# Mutating a helical minibinder against a BlaI/MecI/CopY regulator

A phenylalanine, set among helical leucines and isoleucines, was the most distinctive residue of this site on the target, a BlaI/MecI/CopY family transcriptional regulator from Eubacteriales Family XIII. Incertae Sedis. Every structure and binding effect described here was computed, and none was measured.

Target sequence: MKHLPAAQLEVMLAVWEADEPITRNEIQRKLPDSQWKITTLNTLLNRLTQNGFLNFGHRGKEYVYSPLVTKDEYVAFEGKSILKNLYDNSIKKFVASVCNSSDLTEQEISSLQTLLSKLKEGDTCD

Starting binder, 69 residues: SEELEEKAEEALLKFIEKLIDAALTFRYRMRRAGSEEEGEEVFEEFKREAERYFREFLEELEEAAEENQ

Co-folded model of the target and the binder:
Amino acid sequence: MKHLPAAQLEVMLAVWEADEPITRNEIQRKLPDSQWKITTLNTLLNRLTQNGFLNFGHRGKEYVYSPLVTKDEYVAFEGKSILKNLYDNSIKKFVASVCNSSDLTEQEISSLQTLLSKLKEGDTCD
Amino acid sequence: SEELEEKAEEALLKFIEKLIDAALTFRYRMRRAGSEEEGEEVFEEFKREAERYFREFLEELEEAAEENQ
Repeated sequence: MKHLPAAQLEVMLAVWEADEPITRNEIQRKLPDSQWKITTLNTLLNRLTQNGFLNFGHRGKEYVYSPLVTKDEYVAFEGKSILKNLYDNSIKKFVASVCNSSDLTEQEISSLQTLLSKLKEGDTCD
Repeated sequence: SEELEEKAEEALLKFIEKLIDAALTFRYRMRRAGSEEEGEEVFEEFKREAERYFREFLEELEEAAEENQ
């Protein structure tokens, strides 16, 4: 499984929100703005299908798309990748990065850092 | 301490997965917010979820540390 570039992730987010097979036009309507040309969307759908993220079929005369990779499966993949990077980078920086909006209070951040420091001490082991 | 490390890694992975799921939901809803007010509501919901997941994570770490005494 691969990390999704931003444009492909936007398409998958729209598909995952549908909870059922969805047409290209329905996907386009779920995208956050109208600057997505239909040819660009077709290219992204083709890549996601080739990479095993989407399956497509027919409902009558229309093509419909469904996820081959669920949102939960993608989240698990990203979680393992992020956990691996934690051992390569500061846990503080990771927590700040994941919470991106940086609206965790300093107290909340400090509590997390304290507990992760206790884990680090156990990990380094005596 | 091997048991503590294993339980702590499991708790951390669970927390990371919940945060990523909440962040993806936040990204989706924020990009579709039609007003500043709606955007603030989306952001506040994300913050409440992140705080709840963090408290659950802290509780799991404390339980793991106590069991390993």

The binder's first helix supplied most of the starting interface, passing target F94, L83 and V75 on its way to target E10 and P32. Its second helix lay against target L112, L115 and L119. A script chose the mutations, applying each step to the running best.

Step 1. R32G removed a first-helix arginine that hydrogen-bonded to the backbone of target K30 and rested against target L31 and P32. The predicted change in binding was a decrease, so the starting design stayed. The variant could not be placed reliably, but glycine has no side chain to reach that loop and tends to destabilize helices.

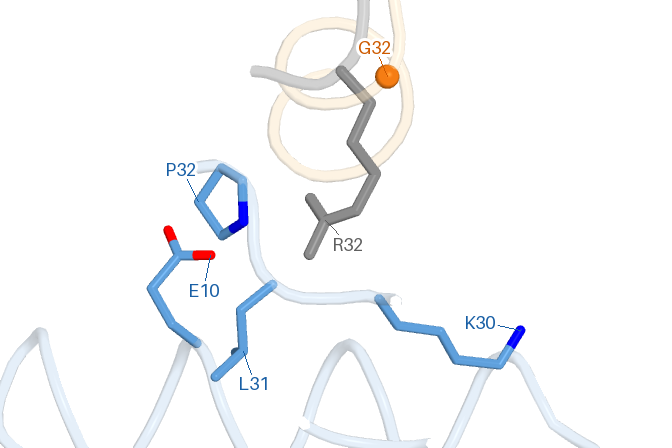
R32G overlaid on the earlier pose near target E10, K30, L31 and P32, with the old side chain gray, the new residue orange and the target's residues blue. These views use one predicted model apiece and draw its polar contacts as dashes; the description keeps to bonds found in a majority of the models.

Step 2. I16N changed a first-helix residue lying against target G79, I82, L83 and F94, while E17I changed its neighbor over target V75 and A76. When both went in, we saw looser predicted binding, and neither was kept. No trustworthy pose emerged. Burying a polar asparagine in that greasy patch was a plausible cost, though this step did not separate the mutations.

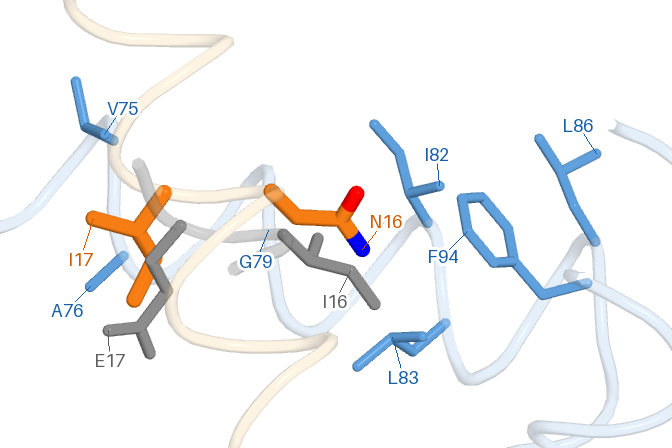
I16N and E17I with target V75, A76, G79, I82, L83 and F94.

Step 3. R32M returned to the binder arginine at target K30, L31 and P32. Relative to the running best, it was predicted to be detrimental to binding and was dropped. Its placement was uncertain. Methionine keeps much of arginine's length, so the missing charge or hydrogen bond probably mattered.

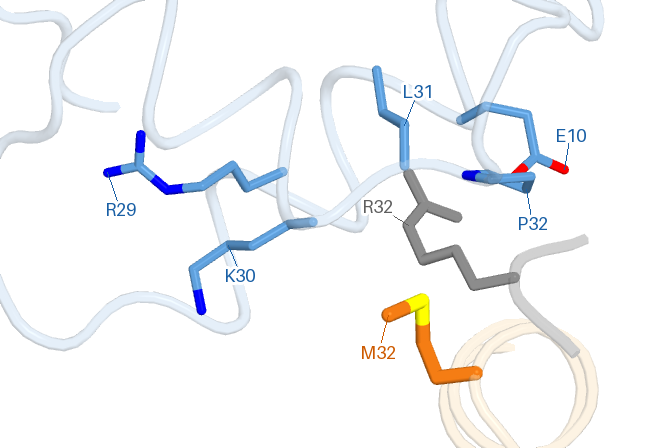
R32M with target E10, R29, K30, L31 and P32.

Step 4. F57E replaced a second-helix phenylalanine that had no consistent contact with the target. With it, computed binding came out weaker than for the running best, and the phenylalanine stayed. There was no dependable pose, and contacts did not explain the loss. The ring may have helped hold the binder's helices together.

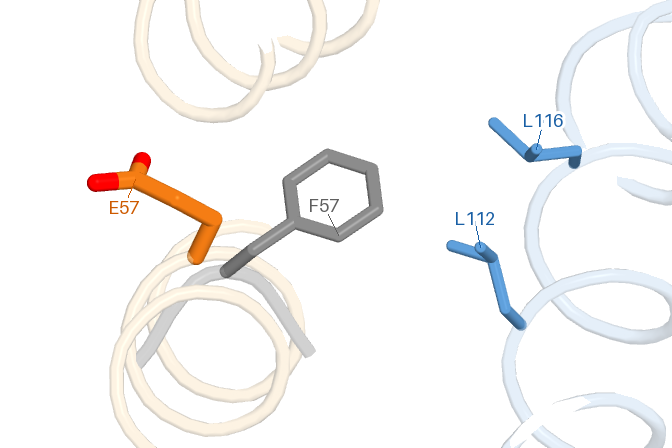
F57E overlaid on the earlier pose, with target L112 and L116.

Step 5. S1Y changed the binder's first residue, which had no regular target partner, and R27K changed a first-helix arginine that formed a salt bridge with target E10 and leaned on target L13. The predicted effect was a decrease in binding, and both were discarded. The complex was poorly defined. Lysine kept the charge, hinting that charge alone was insufficient, although the tyrosine could also have been responsible.

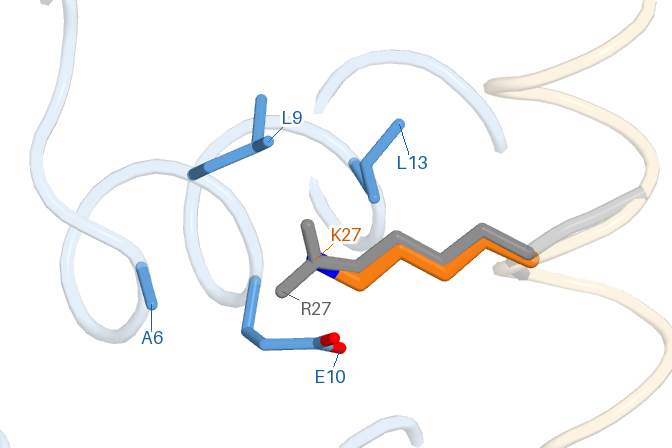
R27K overlaid on the earlier pose, with target A6, L9, E10 and L13.

Step 6. E9L replaced a first-helix glutamate that lay against target Y87 and hydrogen-bonded to it, while K47Q changed a second-helix lysine with no lasting target contact. On introducing them, we saw looser modelled binding, so the starting design stood. No clear pose formed. Losing the hydrogen bond or disturbing the second helix could each have contributed.

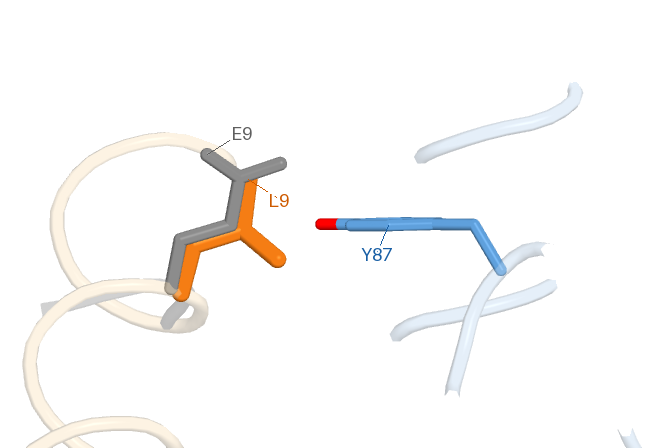
E9L overlaid on the earlier pose beside target Y87.

Step 7. E17I replaced the binder glutamate over target V75 and A76, and R27W replaced the arginine at target E10 and L13. The pair was predicted to be highly beneficial for binding and became the running best. Binder I17 kept the same partners, now matching them with a nonpolar side chain. Binder W27 gave up the salt bridge but spread across target A6, L9, E10 and L13. Elsewhere, binder L4 reached target L115 and K118, and binder L12 reached target F94. Better burial of nonpolar surface was the likely reason, with neither mutation tested alone.

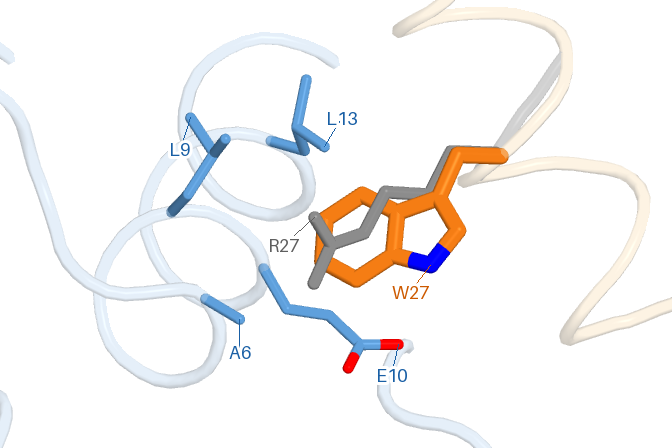
R27W with target A6, L9, E10 and L13, the old binder superimposed on the new pose.

Step 8. L13I altered a first-helix leucine touching target G79, K80 and L83, and R32K altered the arginine bonded to the backbone of target K30. With these, predicted binding came out weaker than for the running best, and neither was retained. Binder K32 preserved the hydrogen bond, but binder I13 touched only target L83, and binder I16 lost target I82. Poorer packing along this target helix seemed the likelier cause.

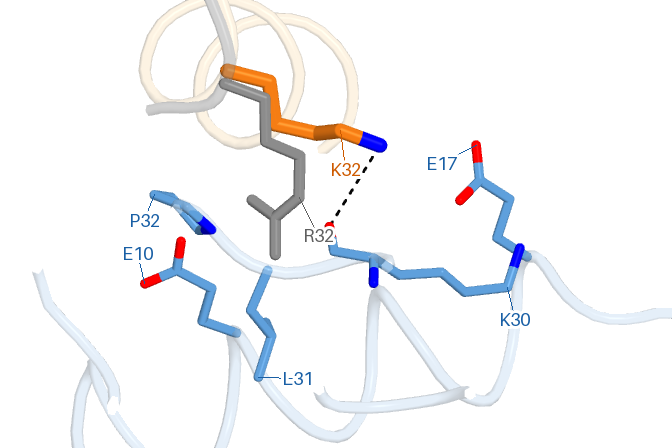
R32K with target E10, E17, K30, L31 and P32.

Step 9. L58E and E62D changed second-helix residues resting on target L112 and S111, respectively. The computed change in binding was a large decrease, and the pair was rejected. Neither new residue held a target contact, the binder shifted, and binder L4 and F54 lost contacts too. A carboxylate facing a leucine was probably unfavorable, though the shorter aspartate may have contributed.

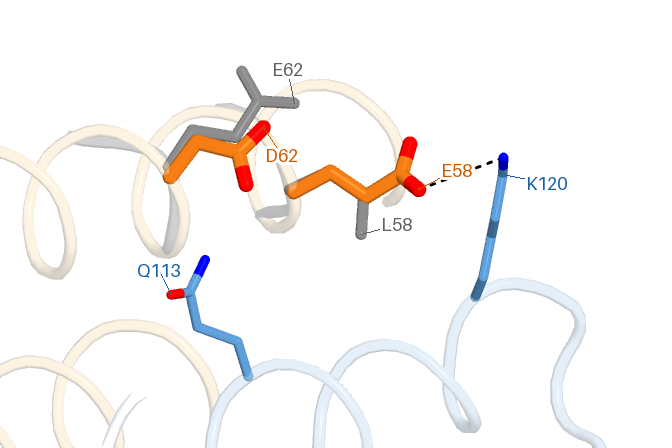
L58E and E62D with target Q113 and K120, the old binder superimposed on the new pose.

Step 10. L13I, now alone, changed the binder leucine spanning target G79, K80 and L83. When it went in, we saw much looser predicted binding, so leucine stayed. Again isoleucine reached only target L83, and binder A65 lost target L115 and K118. Branching next to the backbone apparently fitted this surface poorly. The contacts did not clearly explain why the loss was milder alongside R32K.

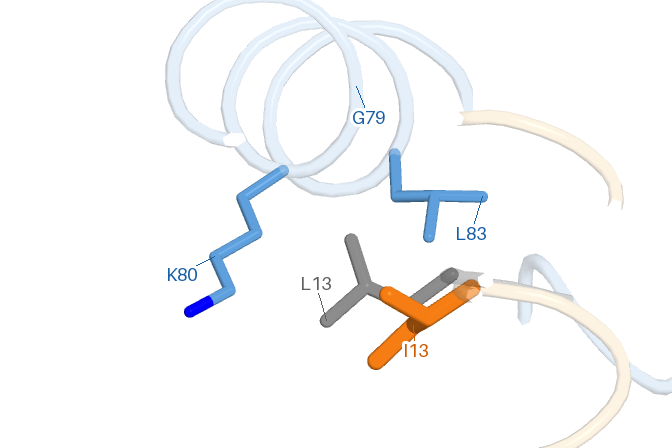
L13I with target G79, K80 and L83.

Step 11. I16G removed the binder side chain against target G79 and I82, while D21E lengthened a first-helix aspartate that paired with target K71 close to target D72. Relative to the running best, the combination was predicted to be very detrimental and was dropped. No reliable arrangement was found. Glycine probably left a cavity and loosened the helix, consistent with step 2, but the longer acid's share was unknown.

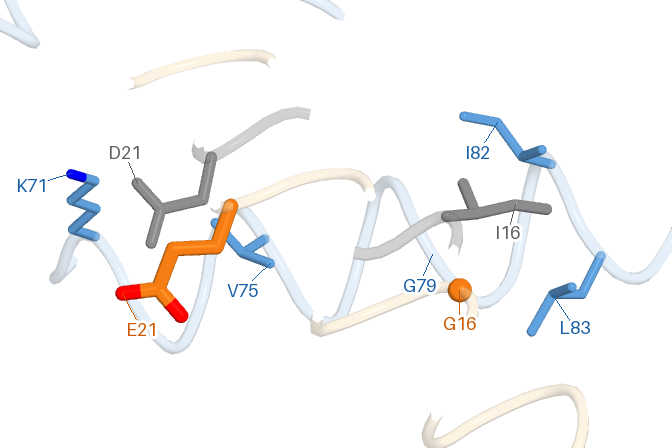
I16G and D21E with target K71, V75, G79, I82 and L83.

Step 12. L12I changed a first-helix leucine nestled among target L83, I91 and F94, and Y28I replaced a tyrosine lying across target L13, A14 and E17. With both, modelled binding came out far weaker than for the running best, which stood. The new contacts could not be established. Isoleucine may have matched neither the leucine's shape nor the ring's breadth.

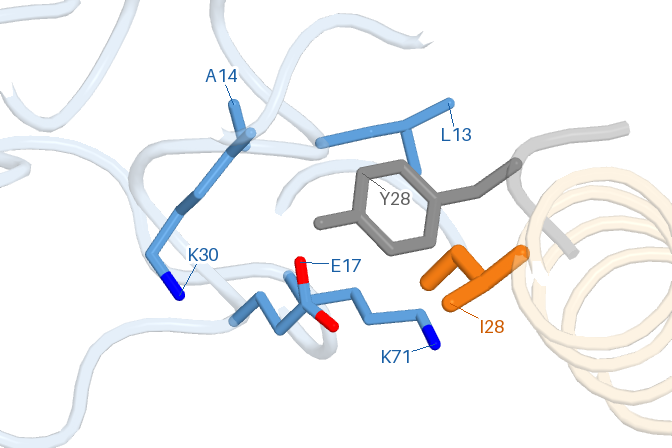
Y28I with target L13, A14, E17, K30 and K71.

Step 13. L4F enlarged a leucine early in the first helix that touched target L115 and K118. The predicted result was a decrease in binding, and the mutation was set aside. The phenylalanine met target E108 instead, while binder A65 lost target L115 and K118. The ring was perhaps too bulky for the leucine's place beside the target's last helix.

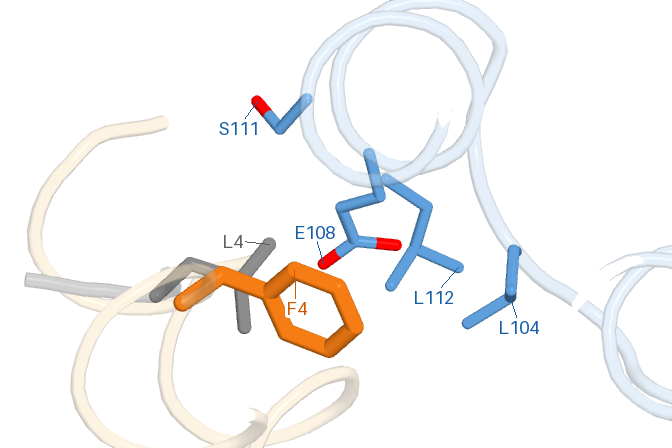
L4F with target L104, E108, S111 and L112, the old binder superimposed on the new pose.

Step 14. E5Q neutralized a first-helix glutamate that formed a salt bridge with target K92 and touched target L119, and Q69K changed the binder's last residue, which grazed target K118. Once they were introduced, we saw looser computed binding, and neither was kept. Binder Q5 only brushed target Y87, L119 and D123, binder K69 found no stable partner, and binder A65 again lost its hold. The missing salt bridge or repulsion from target K118 could have been responsible.

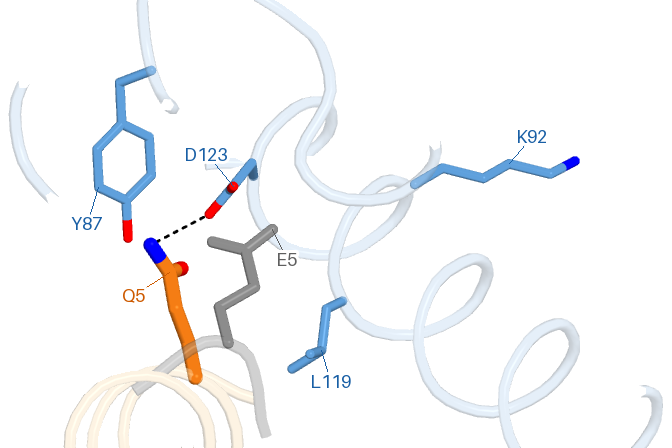
E5Q with target Y87, K92, L119 and D123.

Step 15. E9N shortened the binder residue hydrogen-bonded to target Y87, and D21F replaced the aspartate paired with target K71. Together they were predicted to be strongly detrimental to binding and were discarded. The binder had no convincing placement. Leaving target K71 without its counter-charge was a plausible cost, as was losing reach toward target Y87.

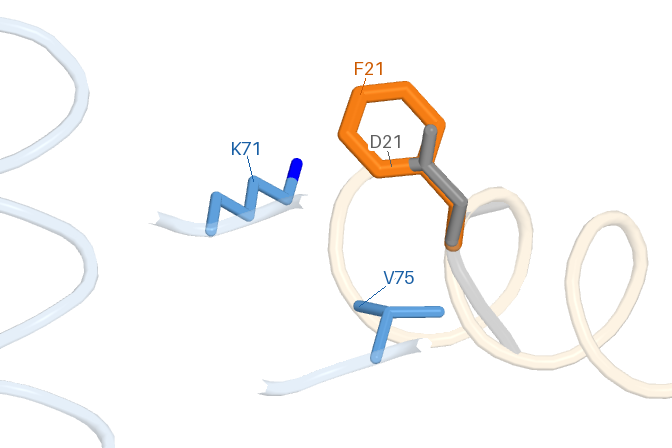
D21F overlaid on the earlier pose, with target K71 and V75.

Step 16. I20V trimmed a first-helix isoleucine touching target V75, E78 and I82, and E62K reversed a second-helix charge beside target S111. With these, predicted binding came out far stronger, giving a new running best. Binder V20 touched only target V75, binder K62 just skimmed target S111, binder E9 gained target I91, and binder L13 lost target G79. These contacts did not account for the gain. Valine may have eased crowding, or lysine may have suited the acidic stretch around target E108.

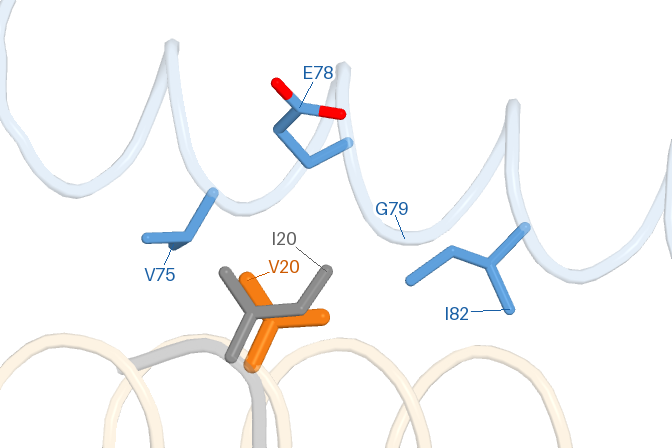
I20V with target V75, E78, G79 and I82.

Step 17. E9L replaced the binder glutamate that now rested against target I91. The predicted change in binding was an increase, and the mutation was kept. Binder L9 contacted target S90 and I91, while binder A8, I16 and R32 picked up target L115, L83 and P32, respectively. Leucine probably suited a nonpolar neighbor better than glutamate had. In step 6 the same mutation had come with K47Q and removed a hydrogen bond to target Y87, either of which might explain the different outcome.

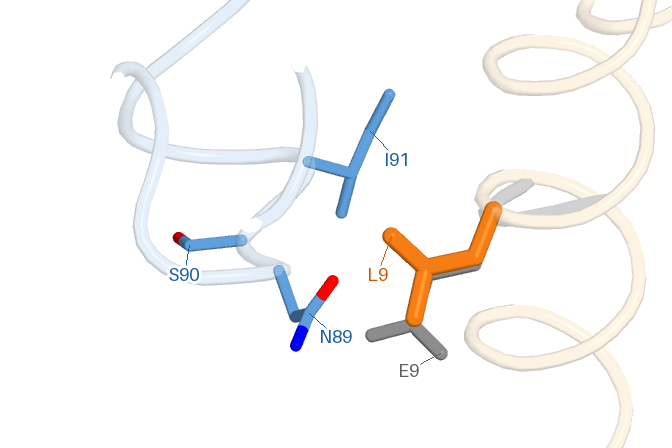
E9L with target N89, S90 and I91.

The best design overall came from step 17. It carried E9L, E17I, I20V, R27W and E62K, and it was predicted to bind far better than the start, with a confidently modelled interface.

Final binder: SEELEEKALEALLKFIIKLVDAALTFWYRMRRAGSEEEGEEVFEEFKREAERYFREFLEELKEAAEENQ

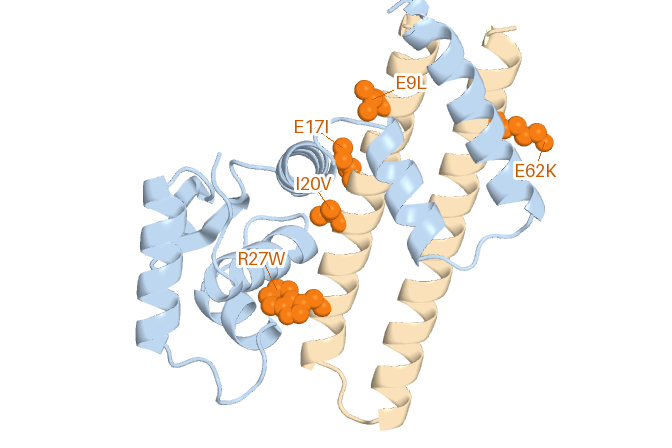
The whole final complex, with the target pale blue, the binder pale orange and the side chains that differ from the start as orange spheres.

Against this target, the predictions favored a long nonpolar face on the binder's first helix. Binder L9, L12, L13 and I16 covered the patch around target L83, I91 and F94, binder I17 and V20 covered target V75, and the broad rings of binder W27 and Y28 lay over target L13. Binder L4, L58 and L61 added aliphatic contacts along the target's last helix. The favored polar anchors were an aspartate at binder position 21 for target K71 and arginines at binder positions 31 and 32 for target E10 and the nearby loop.

Single mutations argued against isoleucine at binder position 13, phenylalanine at 4, glutamate at 57, and glycine or methionine at 32. Paired mutations argued, less firmly, against a polar or missing side chain at binder position 16, an acid at 58, and isoleucine at 12 and 28. Overall, the predictions favored nonpolar side chains matched in shape to each patch, with the polar anchors left in place.